# An antibody Fv against a Flavobacteriaceae STAS/SEC14 domain protein

The surface this antibody covers is a helix and the loop that follows it, with hydrophobic side chains lying beside acidic ones. It belongs to a STAS/SEC14 domain-containing protein from Flavobacteriaceae. Every structure and outcome here comes from computation, and no affinity has been measured.

Target: MIHSLTNNLLAVHELDIGVFRFYPNLVISEIKEGTVVTFEKALPLFSIGMEYYDMDTSLVYISDRKNSYSIDPTLHMEAKEIFSNLIGYGVVAYNEMSRKIAALEQKFVACPMGVFNSLDEAKIWAQDLLK

Starting Fv: VH: QVQLVQSGAEVKKPGSSVKVSCKASGGTFSSGSISWVRQAPGQGLEWMGGIGTKSGTTNYAQKFQGRVTITADESTSTAYMELSSLRSEDTAVYYCARKLTGDPNSNFWGQGTLVTVSS VL: DIQMTQSPSSLSASVGDRVTITCRASQSGVFSLNWYQQKPGKAPKLLIYAVSNLQSGVPSRFSGSGSGTDFTLTISSLQPEDFATYYCQQRFYPIATFGQGTKVEIK

Predicted starting complex, target first:
């Protein structure tokens, strides 16, 4: 049951910045190649997230970084203010550059953060956080 | 089927309080939230506040802070909205609305409760 | 609390017309922007959630768009059953706010 968090896919949303898979306690994102994720560009994601999750729902977000993109570091602080129920931010990195970028982001992430070599590892970590 | 049934119409005097009930059926009561919205005759919709039905966490519009109290009772699947220090301007139809966790399409409304405040 | 201003407050249009209603937030920020339809004597009905997502069972002639502080509900070809008052609603956790409404009359 290592993947129980993904047994019930609620929806897949294709947004301008990428594809987002919504589960009861988990969002998995794949951002498009070359995207610069700013607060303004993330607003559609936050708007949709408010429709799936309330404050009573513990939430983990996993960024599956199959593509290269950059993120405005202030976004992490704003995201936590909006989703105070966010208890984990996971990054799946497939190369050393992605790992270095995640390390820089860590300074701005206001919840437990993890960097993993595979989506399966990230899901196990998320399951432990959600207990 | 999710349904919301509200208590009946009330006539109140200025300075008194009113407590409107909203009984939910269908779905899990502790899933999502219940909000209260009012509409004065000929006027628009006005959001008053809401409650997370699992945590009991409440949030109120600034206009109603201090006058409105929203509660929920899981054992009876019923939410309540109490508005105190009533004035004639509080004459309105009061609606409860329910949203279930994990379902963006879930938006269910009670039938409305007319509260008339007159001297 | 964020204020939502709708424009116009009312309009008259013919069956088949394209109708556009706008909603402006008093400040930018993250919120779920919804659109509701309300007919006389009835509770509001959700049409669109999170800016542009059509509620199940709502005809495809309804669409939503917008970003920042400016949002739009469009009815591509107005039908007789579309006469109603339309409200935008923002939900900026944990608060929500409705616009003042736009009455659509069909001639």
């Amino acid at each position: 049951m290592i993947h129980s968090l993904t047994n019930n896919l609620l929806a897949v949303h294709e947004l301008d910045i990428g594809v987002f898979r919504f589960y009861p306690n988990l969002v998995i994102s794949e951002i498009k190649e070359g995207t610069v994720v700013t607060f303004e560009k993330a607003l559609p994601l936050f708007s949709i997230g408010m429709e799936y999750y309330d404050m009573d729902t513990s939430l983990v977000y996993i960024s599956d970084r199959k593509n290269s993109y950059s993120i405005d570091p202030t976004l992490h602080m704003e995201a936590k203010e909006i989703f105070s129920n966010l208890i984990g931010y996971g990054v799946v990195a497939y190369n050393e550059m992605s790992r270095k970028i995640a390390a820089l982001e860590q300074k701005f992430v206001a919840c437990p953060m993890g960097v993993f070599n595979s989506l399966d590892e990230a899901k196990i970590w998320a399951q432990d956080l959600l207990k | 089927q999710v349904q919301l049934v509200q208590s009946g119409a009330e006539v109140k005097k200025p300075g008194s309080s009113v407590k409107v009930s909203c009984k939910a059926s269908g779905g899990t009561f502790s899933s999502g939230s219940i909000s209260w919205v009012r509409q004065a005759p000929g006027q628009g919709l006005e959001w008053m506040g809401g409650i997370g039905t699992k945590s009991g966490t409440t949030n109120y519009a600034q206009k109603f802070q201090g006058r409105v109290t929203i509660t929920a009772d899981e054992s009876t699947s019923t939410a309540y909205m109490e508005l105190s220090s009533l004035r004639s301007e509080d004459t309105a139809v009061y609606y409860c609305a329910r949203k279930l966790t994990g379902d963006p399409n879930s938006n269910f409304w009670g039938q409305g409760t007319l509260v008339t405040v007159s001297s | 609390d964020i204020q939502m201003t709708q424009s116009p407050s009312s309009l008259s249009a013919s069956v088949g017309d394209r109708v556009t209603i706008t909603c402006r937030a008093s400040q930018s920020g993250v919120f779920s922007l919804n659109w509701y339809q309300q007919k006389p004597g009835k509770a509001p009905k959700l049409l669109i959630y999170a800016v542009s997502n059509l509620q199940s069972g709502v005809p495809s002639r309804f669409s939503g768009s917008g970003s920042g502080t400016d949002f739009t509900l469009t009815i591509s070809s107005l039908q007789p059953e579309d006469f109603a008052t339309y409200y935008c609603q923002q939900r900026f956790y944990p608060i929500a706010t409705f616009g003042q409404g736009t009455k659509v009359e069909i001639k």

HC and LC mark the antibody's heavy and light chains, each numbered sequentially. In the starting model, the LC covers the target's helix around L43, S47 and M50, the HC reaches the loop at Y52, D54 and D56, and both meet at target E51. Each variant is compared with the parent sequence, meaning the best design at that point.

## CDR-L1 against the helix

The LC S32→E change seems, in the prediction, to hurt binding badly. The parent's serine rests against target M50 and E51 and hydrogen-bonds to E51. With glutamate, no reliable complex emerges. A longer, negative side chain beside E51 plausibly brings both crowding and repulsion, and the parent sequence stays.

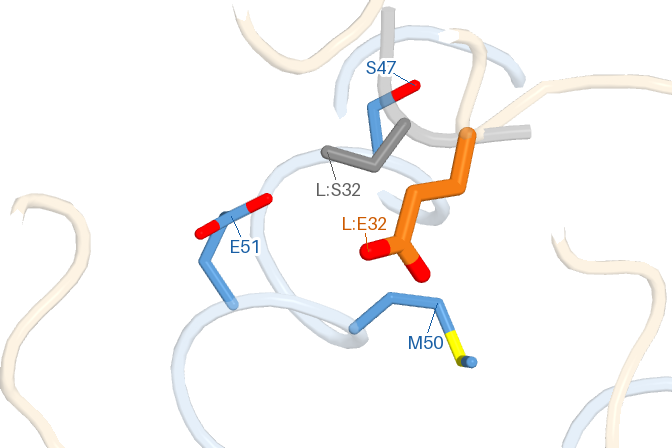
LC S32→E near target S47, M50 and E51, with the old side chain in gray, the new one in orange and target residues in blue. Here and below, any dashes link polar atoms that lie close in one sampled model; the text goes by what most predictions agree on, which may be fewer bonds.

In the LC S32→Y variant, predicted recognition of the target is far poorer than in the parent sequence. Again the model finds no dependable binding mode. Tyrosine keeps a hydroxyl and has no charge, so repulsion cannot explain both results. Limited room against the helix is the likelier common cause, and serine remains.

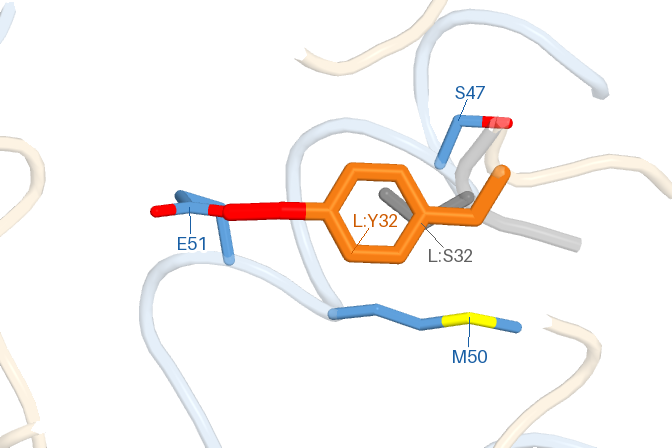
LC S32→Y beside target S47, M50 and E51.

## The heavy-chain loops and the light-chain flank

Introduced into this binder, HC G52→N is a predicted improvement for binding. The glycine, in CDR-H2, only grazes target D56. Asparagine lies against D56 and hydrogen-bonds to both it and D54, while HC S55 also settles against D56. An amide can donate hydrogen bonds to carboxylates without adding charge, which probably suits this acidic loop. This variant becomes the parent sequence.

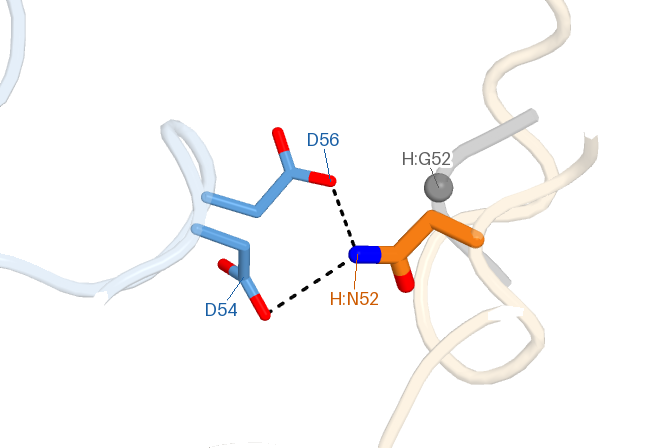
HC G52→N with target D54 and D56.

Checked in silico, LC Y49→S looks like a downgrade. This framework tyrosine lightly brushes target H13 and E51. Serine keeps only the faint E51 contact, and LC S32 loses its packing against target M50. The ring may support neighbouring contacts more than its own light touch suggests, and it is retained.

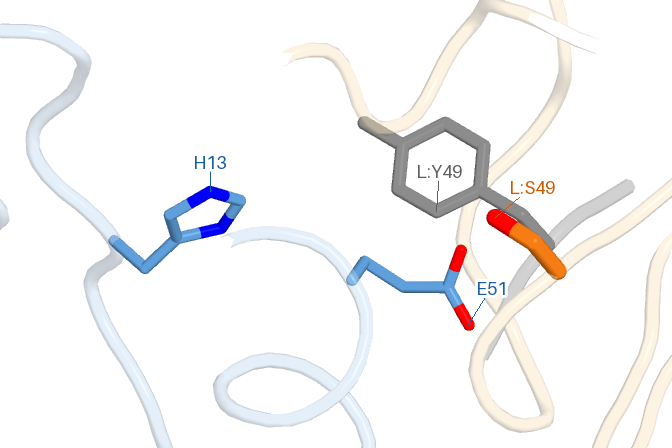
LC Y49→S with target H13 and E51.

After HC T57→N and HC P104→F together, predicted binding deteriorates sharply. In the parent, T57 in CDR-H2 just reaches target D56, and P104 in CDR-H3 sits against target E51 and Y52. The variant yields no trustworthy complex. Replacing a compact, rigid proline with a large aromatic group could disrupt the loop's fit, but the two mutations cannot be judged separately. Neither is kept.

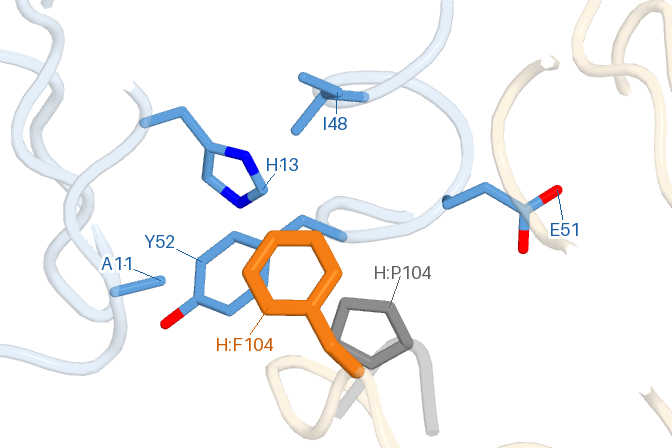
HC P104→F among target A11, H13, I48, E51 and Y52.

I'd call LC F31→A a predicted loser for binding the target. This CDR-L1 residue hydrogen-bonds to target S47 through its backbone, and alanine preserves that bond, so the contacts do not explain the drop. The ring may help shape the loop or cover nearby hydrophobic surface. Phenylalanine stays.

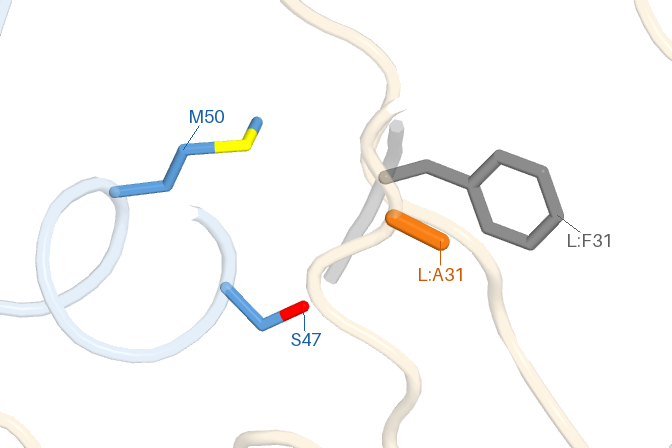
LC F31→A near target S47 and M50.

## CDR-L3 and the surrounding loops

The LC P94→E change seems to help predicted binding. Neither residue makes a persistent target contact at this stage. Next door, however, LC Y93 gains a hydrogen bond to the backbone of target I82, while HC S55 loses its packing against target D56 and LC S32 against target M50. Removing proline may let CDR-L3 sit differently, so the benefit could be indirect. E94 joins the parent sequence.

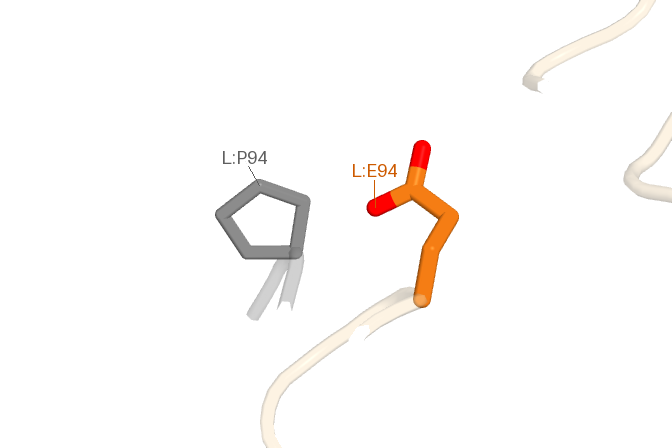
LC P94→E, with no target residue close enough to be drawn.

In the variant combining HC S55→L and LC N53→A, predicted recognition is much poorer than in the parent sequence. S55 originally hydrogen-bonds to target D56, and N53 in CDR-L2 skims target H13 and I48. The modelled antibody now docks differently, with the leucine against target F46 and M50 and the alanine making no lasting contact. Losing a polar partner for D56 may contribute, though neither mutation is isolated. New hydrophobic contacts in a different pose need not mean progress, and both mutations are dropped.

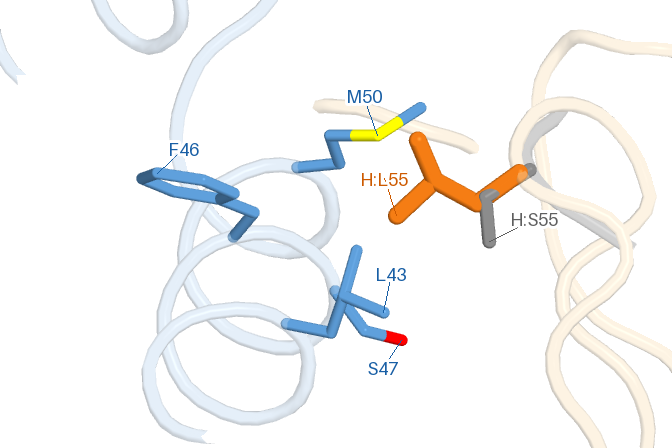
HC S55→L with target L43, F46, S47 and M50, the old binder laid onto the new pose.

Introduced into this binder, HC K99→N is a predicted setback. The CDR-H3 lysine lies along target E51 and hydrogen-bonds to its backbone, whereas asparagine holds no stable contact. It is probably too short, and it also removes a positive charge near an acidic surface. Lysine is retained.

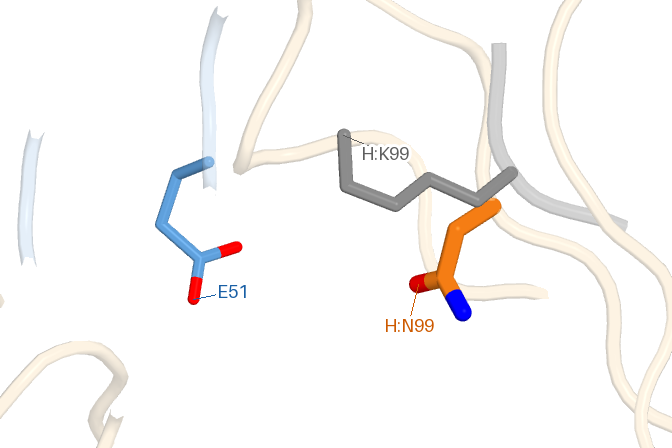
HC K99→N beside target E51.

Checked in silico, LC Y93→I looks like a wash. Tyrosine covers target M50, D54 and M55 and bonds to the I82 backbone, while isoleucine keeps only M55. Elsewhere, packing appears between HC S55 and target D56, LC V30 and target M50, and LC S32 and target E51. These gains may offset the losses, and the tyrosine's hydrogen bond appears dispensable. The parent sequence is unchanged.

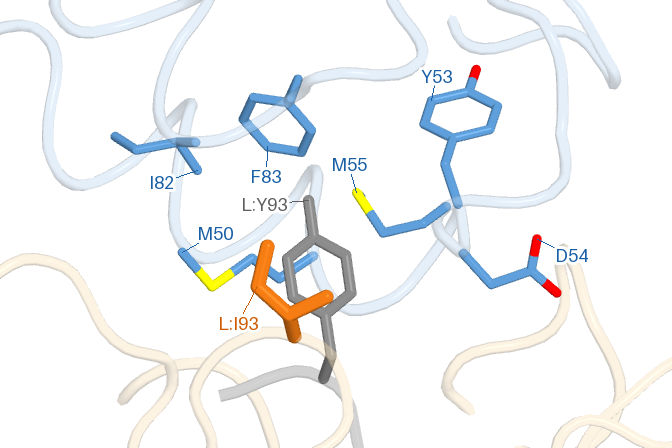
LC Y93→I among target M50, Y53, D54, M55, I82 and F83.

After HC S55→R and LC Y93→P, predicted binding deteriorates greatly. Arginine replaces serine's hydrogen bond to target D56 with packing and a salt bridge, and LC S32 gains contact with target E51. Proline, though, gives up the tyrosine's contacts apart from a glancing touch on target M50. Uncovering that patch or constraining CDR-L3 may outweigh the salt bridge, but arginine could carry its own cost. Neither mutation goes forward.

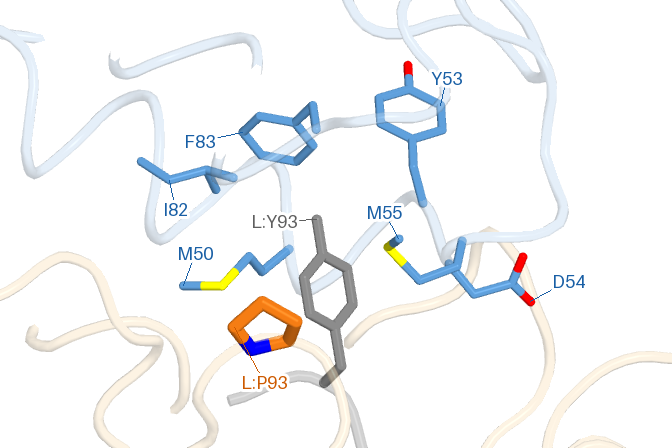
LC Y93→P among target M50, Y53, D54, M55, I82 and F83.

I'd call LC Q55→A with LC Y93→F a predicted winner for binding the target. Position 55, in CDR-L2, has no regular target contact before or after. Phenylalanine loses the bond to target I82 but keeps M50, D54 and M55 and adds Y53 and F83. HC T57 gains a hydrogen bond to target D56, HC S55 nestles against that aspartate, and LC F31 gains contact with target M50. A ring without a hydroxyl plausibly fits this largely hydrophobic patch better, although a contribution from alanine cannot be excluded. Both mutations enter the parent sequence.

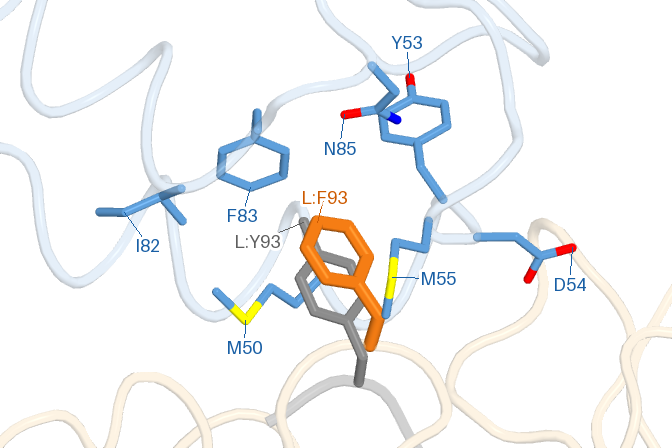
LC Y93→F among target M50, Y53, D54, M55, I82, F83 and N85.

## The light chain around target E51

The LC Y49→R change seems to hurt predicted binding. Tyrosine now rests against target E51, and arginine forms a salt bridge with it instead. However, LC S32 loses its hydrogen bond to E51, and LC R91 loses both its packing and its salt bridge there. The new arginine appears to compete for a glutamate that already has partners. Tyrosine, favored over serine as well, stays.

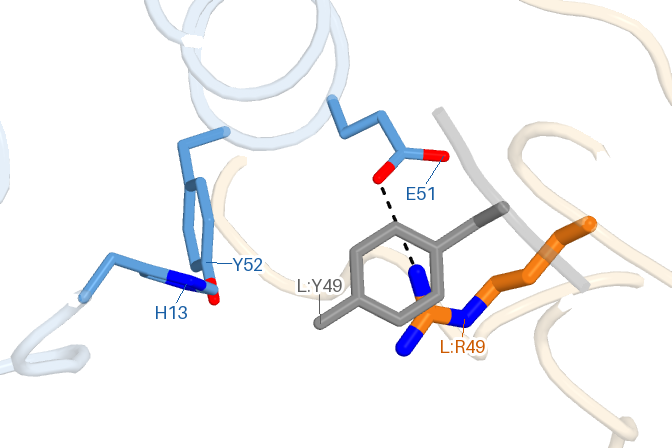
LC Y49→R with target H13, E51 and Y52.

In the variant carrying LC F31→W and LC S32→K, predicted recognition is far poorer than in the parent sequence. There, F31 lies against target L43, M50 and I82, with its backbone bonded to S47, while S32 touches S47 and bonds to E51. With both enlarged, no credible complex is modelled. This fits the earlier suggestion that position 32 has little room, though tryptophan may also interfere. Both mutations are discarded.

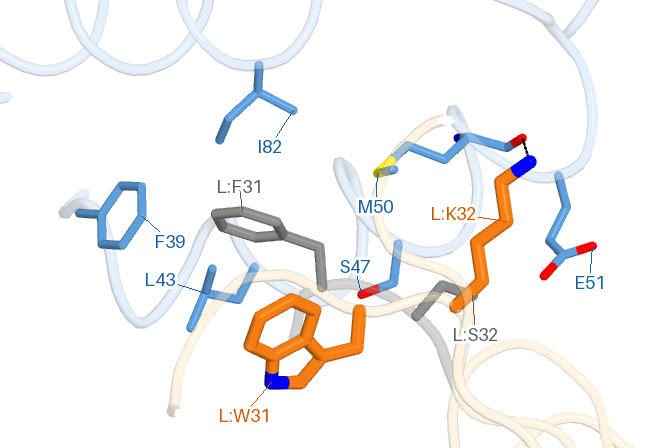
LC F31→W and LC S32→K with target F39, L43, S47, M50, E51 and I82.

## The whole interface

The best design carries HC G52→N and LC Q55→A, Y93→F and P94→E. It is predicted to bind far better than the starting antibody, with a confidently modelled interface.

Final Fv: VH: QVQLVQSGAEVKKPGSSVKVSCKASGGTFSSGSISWVRQAPGQGLEWMGGINTKSGTTNYAQKFQGRVTITADESTSTAYMELSSLRSEDTAVYYCARKLTGDPNSNFWGQGTLVTVSS VL: DIQMTQSPSSLSASVGDRVTITCRASQSGVFSLNWYQQKPGKAPKLLIYAVSNLASGVPSRFSGSGSGTDFTLTISSLQPEDFATYYCQQRFFEIATFGQGTKVEIK

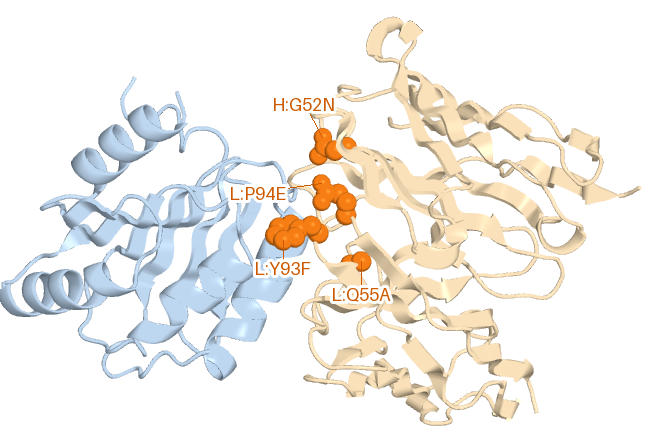
The final complex, with the target in pale blue, the binder in pale orange and side chains that differ from the start as orange spheres.

On the target's hydrophobic surface, the predictions favor aromatic cover: LC F31 over L43, M50 and I82, LC F92 over M50 and M55, and LC F93 reaching Y53 and F83 as well. Isoleucine is tolerated at LC 93, without a gain.

Around target E51, they favor the existing arrangement of a small LC S32, an aromatic LC Y49, and long, positive LC R91 and HC K99, with HC P104 alongside. At target D54 and D56, they favor neutral hydrogen-bond donors: HC N52, S55, T57 and T101. LC E94 now touches target D54 and bonds to the M55 backbone, but its charge lies close to both aspartates, so it is weak evidence for adding acids.

The predictions argue against enlarging LC 32, shrinking LC F31, LC Y49 or HC K99, and adding a salt bridge that displaces established contacts.